Side-chain substitutions in a minibinder against a Bacteroidaceae helix-turn-helix protein

The target was a helix-turn-helix domain-containing protein from Bacteroidaceae, possibly a single domain of it. Its site was a mostly helical surface, with nonpolar residues bordered by polar and acidic ones. All structures and binding outcomes described here were computed, not measured.

Target sequence: MNLSAHHLTQIVKLVTGQSVSDFIFEMLFSEARNLLTHSKLSIQEIATTLNFSDQSSFGKFFKRKAGVSPVDFRKDIVFVEEE

Starting minibinder, 94 residues: SPELEAEVERFLARLRRRADRGADRVSPEMDERIREYLEAHVRRRAAEAPDGRFDFDEPEAEMLGLIWLAARRGIRHGKSEDEVDRILARVFAQ

The predicted pose of the binder on its target:
Amino acid sequence: MNLSAHHLTQIVKLVTGQSVSDFIFEMLFSEARNLLTHSKLSIQEIATTLNFSDQSSFGKFFKRKAGVSPVDFRKDIVFVEEE
Amino acid sequence: SPELEAEVERFLARLRRRADRGADRVSPEMDERIREYLEAHVRRRAAEAPDGRFDFDEPEAEMLGLIWLAARRGIRHGKSEDEVDRILARVFAQ
Repeated sequence: MNLSAHHLTQIVKLVTGQSVSDFIFEMLFSEARNLLTHSKLSIQEIATTLNFSDQSSFGKFFKRKAGVSPVDFRKDIVFVEEE
Repeated sequence: SPELEAEVERFLARLRRRADRGADRVSPEMDERIREYLEAHVRRRAAEAPDGRFDFDEPEAEMLGLIWLAARRGIRHGKSEDEVDRILARVFAQ
């Protein structure tokens, strides 16, 4: 096992209580929210940036974590800003 | 050497930029402590390289960047900076 991979596994578990897999998915979700909020990238461009195979796969992942689609998430941000 | 120092600095800057993509933030002092653990690790690995070349690839950068993110996340979710410091010290001593 690579020494850095061993260190990652130990630190993630000791510090966050999560498996590396769960931690990575939460960080991916955080990055998705950031791109939706602070960039003008299309949903497809975000999916590509985050290494999803396609927009549909990204959409399913995001909706599972956020409870709403990426399109709806971004739309709500825009309406709040205009009020 | 000046070349190695520049490579280490560029690599650590890349790790910091990776961590900054996340939303979690800690004190500047704590970020410096995390950086110090990662720098010591990087320098040790560079010194062990068979050809003397600094050769950290993208998967290595991703793992070390995730360590920085995990340390920040733990503090945001209630672990003290001292506790995280002790965890980093213990793990990187291995």

In the starting model, the binder's third helix lay across target Leu8, Ile11, Val12, Phe23, Ile24 and Met27, while its fourth covered the stretch from His7 to Val15. Binder His41, Arg45 and Glu60 hydrogen-bonded to target Ser4, and binder Arg21 and Arg73 formed salt bridges with target Glu31 and Glu26, respectively. Each trial altered binder residues in the working design, the best obtained up to that point.

1. After Arg90Glu and Val91Ile, the binder showed a predicted loss in affinity relative to the working design. In the fourth helix, Arg90 had grazed target Leu14, whereas glutamate made no lasting contact. Ile91 met target His7, Gln10 and Ile11, as valine had. The binder shifted, however, gaining contacts with target Asn2 and Leu3 but losing the hydrogen bonds from His41, Arg45 and Glu60 to Ser4. That loss may explain the decline, and neither substitution was kept.

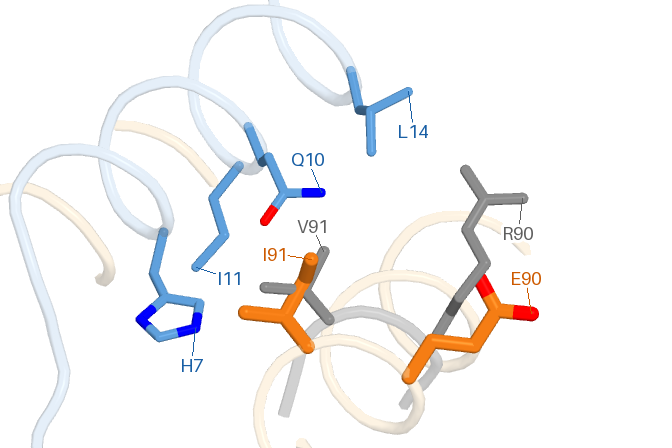
Val91Ile and Arg90Glu near target His7, Gln10, Ile11 and Leu14, with old side chains in gray, new ones in orange and target residues in blue. Dashes in these pictures mark polar contacts in a single prediction; some don't hold up in repeat predictions, and the text doesn't count them.

2. When Ile67Phe and Arg73Ala were made, predicted recognition of the target deteriorated sharply. No reliable binding arrangement emerged, and the pair was discarded. In the third helix, Ile67 had nestled against target His7, Leu8 and Ile11, where an aromatic ring might not fit. Alanine at 73 could replace neither arginine's salt bridge to target Glu26 nor its reach to Thr16 and Phe23.

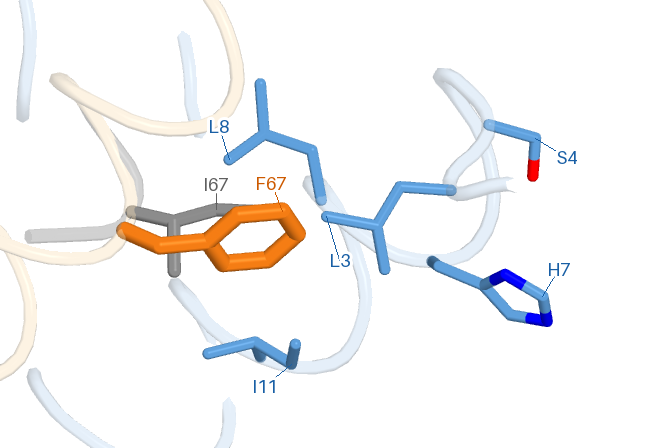
Ile67Phe beside target His7, Leu8 and Ile11.

3. Gly22Asp and Leu64Phe rendered the binder far less potent in the prediction. Gly22, in a loop, had made no persistent target contact, and Leu64, in the third helix, had only brushed target Ser4. The variant could not be placed reliably and was dropped. Such sparse contacts did not explain the result, although the binder's own fold may have been disturbed.

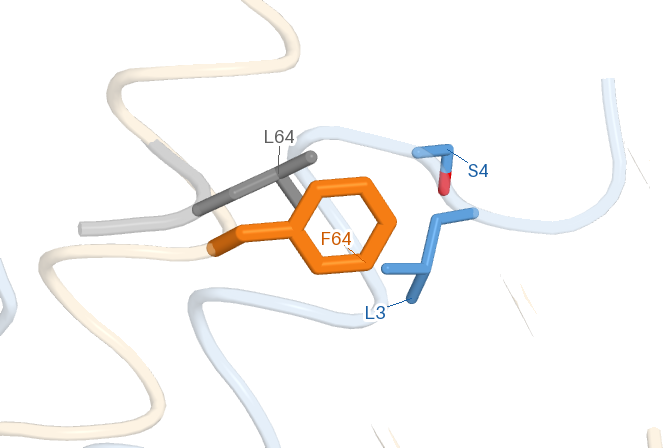
Leu64Phe near target Leu3 and Ser4.

4. The variant carrying Lys79Phe and Leu88Glu was expected to bind much less tightly than the working design. Loop residue Lys79 had rested against target Val15, and Leu88, in the fourth helix, against Ile11. Burying a carboxylate beside isoleucine is generally costly, which offered one plausible cause, but no dependable complex was obtained to show it. Both substitutions were set aside.

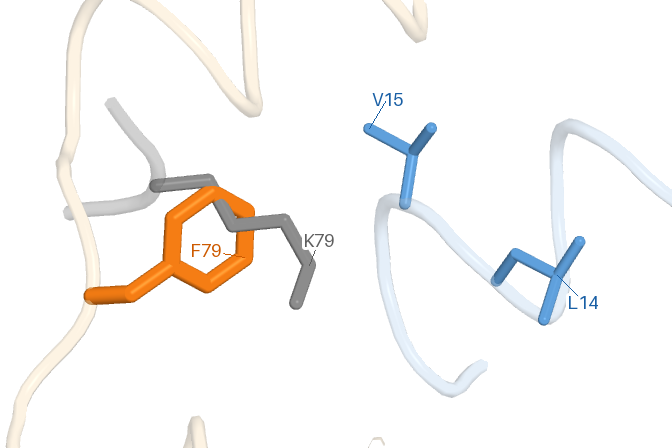
Lys79Phe near target Leu14 and Val15, with the variant laid onto the earlier design's pose.

5. After Arg44Met and Arg90Lys, the binder showed approximate parity in predicted affinity with the working design. Met44, in the second helix, lightly touched target Leu3, where arginine had made no stable contact, while Lys90 gave up a marginal contact with Leu14. Both positions appeared peripheral and tolerant of these replacements. The working design was left unchanged.

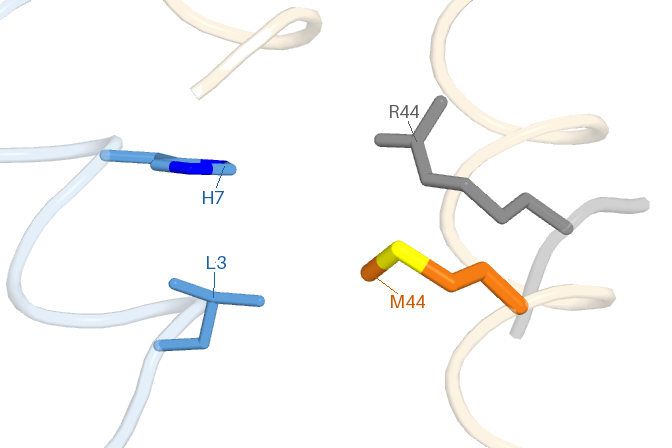
Arg44Met near target Leu3 and His7.

6. With Gly74Leu and Ile87Leu in place, modelled recognition deteriorated severely. Gly74, in the third helix, had just reached target Val15, so a leucine there may have lacked room. Ile87, in the fourth, had covered target Leu14 and Val15, and leucine would present the same volume with different branching. The rejected variant had no credible docking from which to separate these effects.

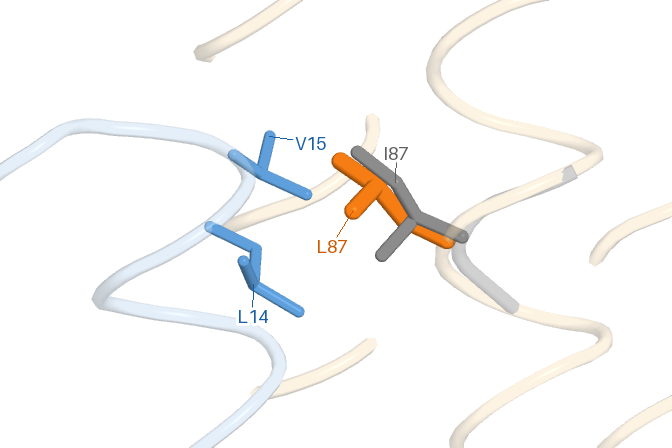
Ile87Leu beside target Leu14 and Val15, with the variant superposed on the earlier design's pose.

7. Ile67Phe and Val91Phe rendered the binder much less potent, according to the prediction. The original residues had both contacted target His7 and Ile11, from adjacent binder helices. Introducing rings on both sides plausibly crowded this shared surface, and the model found no convincing complex. Ile67Phe had now featured in two discarded variants, though never by itself.

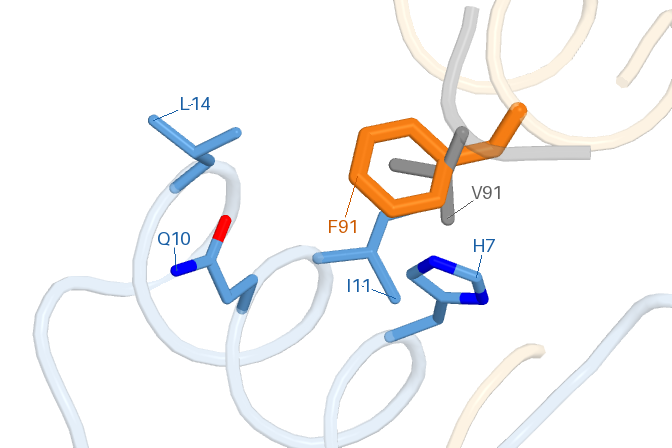
Val91Phe beside target His7, Gln10, Ile11 and Leu14.

8. The Ile67Leu and Val91Leu variant was predicted to bind far less tightly than the working design. Its placement was uncertain, and it was not retained. Both changes preserved nonpolar character beside target His7 and Ile11, but both moved the side-chain branch outward, and position 91 also grew. Shape therefore seemed to matter in at least one of these places.

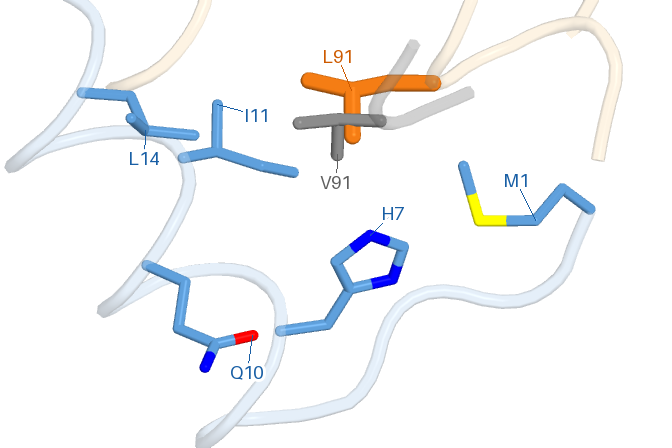
Val91Leu near target His7, Gln10, Ile11 and Leu14.

9. After Ile67Asp and Leu88Phe, the binder showed a large computed loss in affinity. Aspartate would put a charge where Ile67 had met target Leu8 and Ile11, and phenylalanine would add bulk where Leu88 had met Ile11. Either could have spoiled this nonpolar contact. No trustworthy bound structure resulted, and the working design stood.

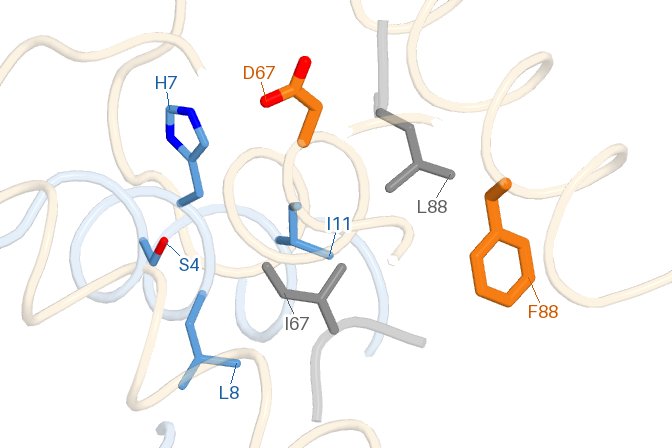
Ile67Asp and Leu88Phe near target His7, Leu8 and Ile11, with the variant laid onto the earlier design's pose.

10. When Leu66Tyr and Ala71Phe were introduced, predicted recognition deteriorated greatly. In the third helix, Leu66 had fitted among target Leu8, Phe23 and Ile24, surroundings with little to offer a tyrosine hydroxyl. Ala71 had only skimmed target Val15, and a ring there may have obstructed close approach. The variant lacked a well-defined binding mode and was abandoned.

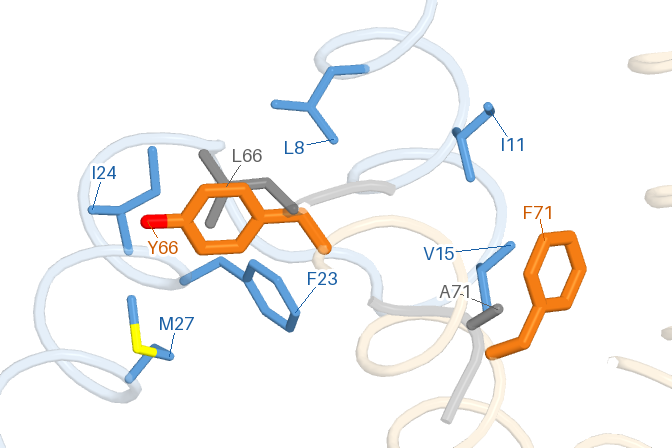
Leu66Tyr and Ala71Phe near target Leu8, Val15, Phe23 and Ile24.

11. Met63Leu and Val91Leu rendered the binder far less potent in the model. Met63, in the third helix, had lain along target Ser4, Ala5 and Leu8, a surface that branched leucine might follow less easily. Val91Leu again enlarged the residue facing target His7, Gln10 and Ile11. As in trial 8, the variant could not be positioned reliably and was dropped, casting suspicion on the shared Val91Leu without isolating it.

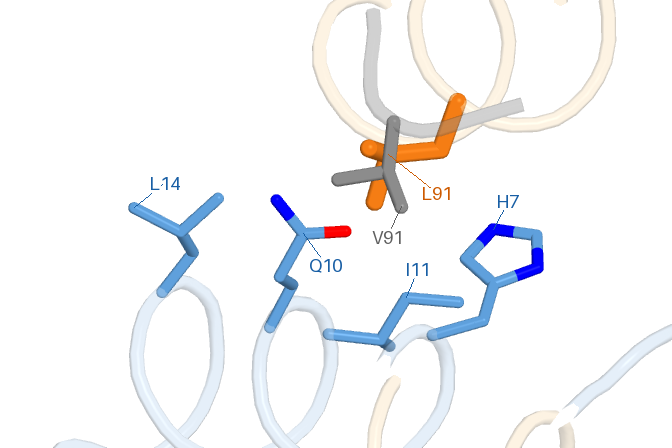
Val91Leu against target His7, Gln10, Ile11 and Leu14.

12. The variant bearing Gly22Val and Ile67Leu was predicted to bind more tightly than the working design, and replaced it. Val22 gave the loop a contact with target Ser30 that glycine had lacked, while Leu67 retained isoleucine's contacts with His7, Leu8 and Ile11. Nearby, binder Arg18 gained a salt bridge to target Glu31, and Arg21 added contact with Glu31 and a backbone hydrogen bond to Asn34, although Arg45 lost its bond to Ser4. A better-seated loop may have contributed, but the credit belonged to the pair. Leucine was evidently acceptable at 67 here, pointing further toward Val91Leu in trial 8.

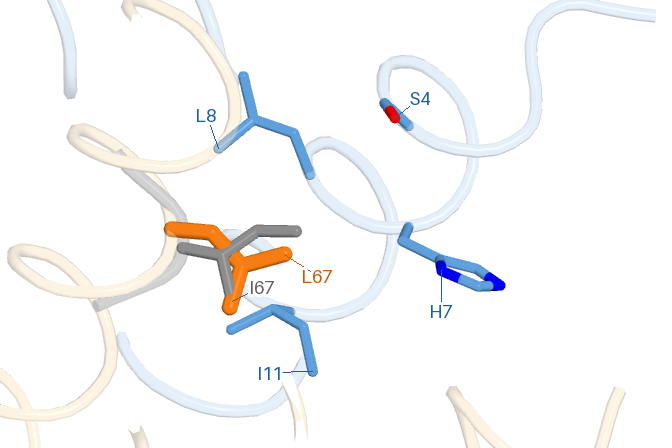
Ile67Leu beside target Ser4, His7, Leu8 and Ile11.

13. After His41Val and Lys79Phe, the binder showed a steep predicted loss in affinity against the new working design. His41, in the second helix, had touched target Leu3 and hydrogen-bonded to Ser4, a bond that valine's side chain cannot make. Lys79Phe again replaced a flexible, charged residue beside target Val15 with a rigid ring. No dependable complex distinguished their effects, and neither was adopted.

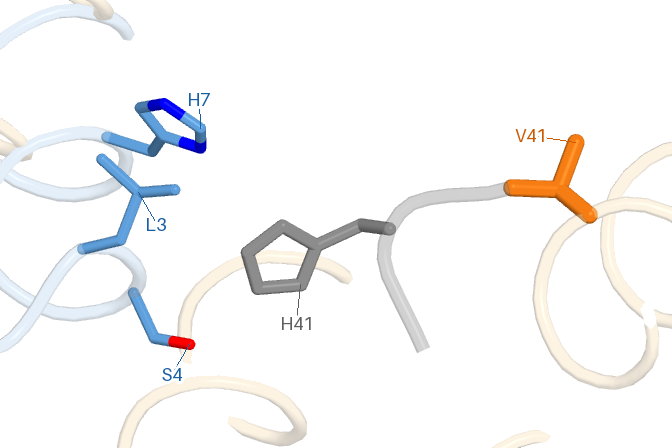
His41Val near target Leu3, Ser4 and His7, with the variant superposed on the earlier design's pose.

14. With Leu69Asp and Phe92Val, computed recognition deteriorated drastically. Leu69, in the third helix, had lain against target Met27, a poor partner for a carboxylate. Phe92, in the fourth, had contacted target His7, and the smaller valine may have left a gap. The model settled on no reliable arrangement, so both changes were discarded.

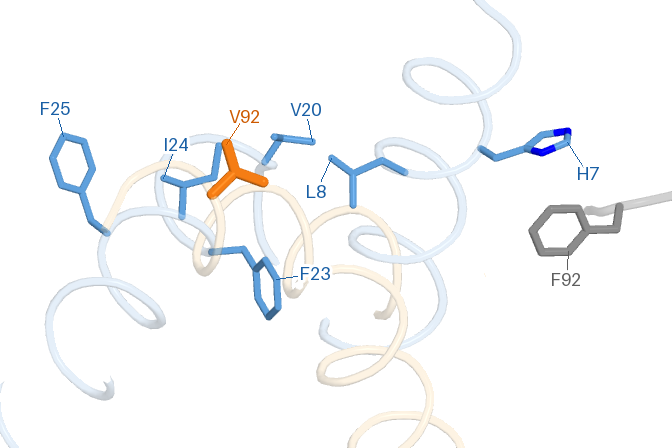
Phe92Val, with the variant laid onto the earlier design's pose and target His7, Leu8 and Phe23 among the residues drawn.

15. Arg18Lys and Leu69Met rendered the binder more potent in the prediction, and both entered the working design. Met69 kept leucine's contact with target Met27 and also reached Phe23, as suits a longer, flexible nonpolar chain. Lys18, in the first helix, made no lasting contact, and the salt bridges from both Arg18 and Arg21 to target Glu31 disappeared. Binder Arg73 also lost a contact with Met27, and Val91 a backbone hydrogen bond to His7. Fuller nonpolar packing may have outweighed these losses, although neither substitution was tested alone.

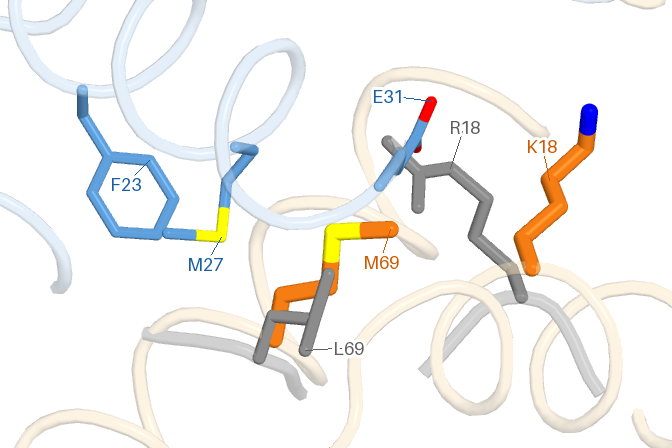
Leu69Met and Arg18Lys with target Phe23, Met27 and Glu31.

16. The Ile87Leu and Phe92Leu variant was expected to bind much less tightly than the working design. Ile87 had covered target Leu14 and Val15, and Phe92 had met His7. The changes altered the branching of one and removed the ring of the other, and no credible complex remained. Each position had now been changed in two rejected variants, suggesting a shape-sensitive fourth helix.

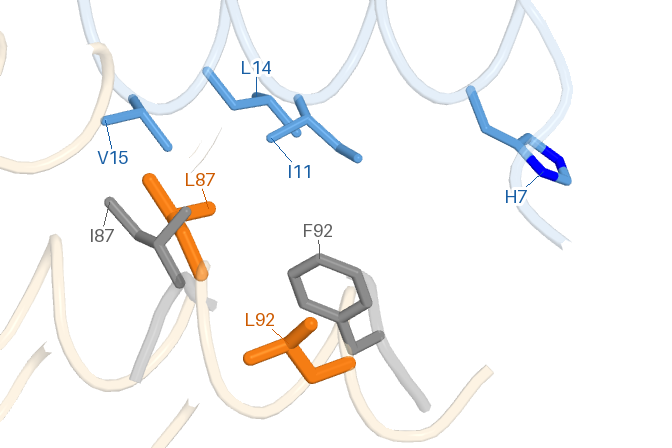
Ile87Leu and Phe92Leu near target His7, Ile11, Leu14 and Val15.

The best design overall was that of trial 15, carrying Arg18Lys, Gly22Val, Ile67Leu and Leu69Met. It was predicted to bind far better than the starting design, with a confidently modelled interface.

Final sequence: SPELEAEVERFLARLRRKADRVADRVSPEMDERIREYLEAHVRRRAAEAPDGRFDFDEPEAEMLGLLWMAARRGIRHGKSEDEVDRILARVFAQ

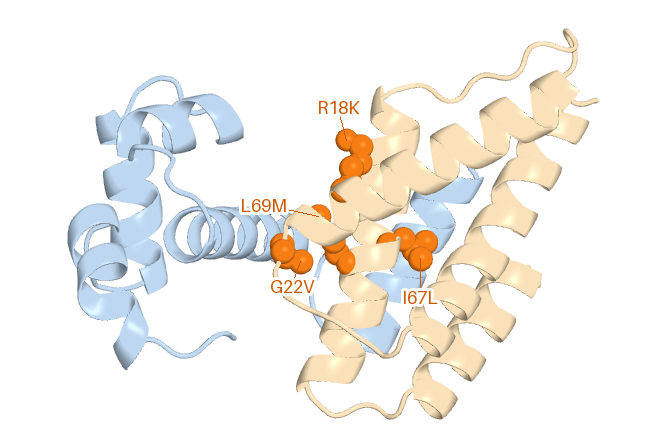
The whole final complex, with the target in pale blue, the binder in pale orange and the side chains differing from the start as orange spheres.

The predictions favored a closely fitted nonpolar centre. Binder Met63, Leu66, Leu67 and Ala70 covered target Leu8, Ile11, Val12, Phe23 and Ile24, with flexible Met69 spanning Phe23 and Met27. In the fourth helix, the favored residues remained Ile87 against target Leu14 and Val15, Leu88 and Val91 against Ile11, and aromatic Phe92 against His7.

At the margins, the models favored hydrogen-bonding side chains at binder positions 41, 45 and 60 for target Ser4, Arg73 opposite Glu26, Lys79 beside Val15, and a small nonpolar Val22 against Ser30 and Glu31. Salt bridges to Glu31 appeared dispensable. Because substitutions came in pairs, the cautions were inferences: the predictions disfavored variants with acidic residues at binder positions 67, 69 or 88, new aromatic rings in or beside the nonpolar centre, a larger residue at 74 or 91, or a smaller one at 92.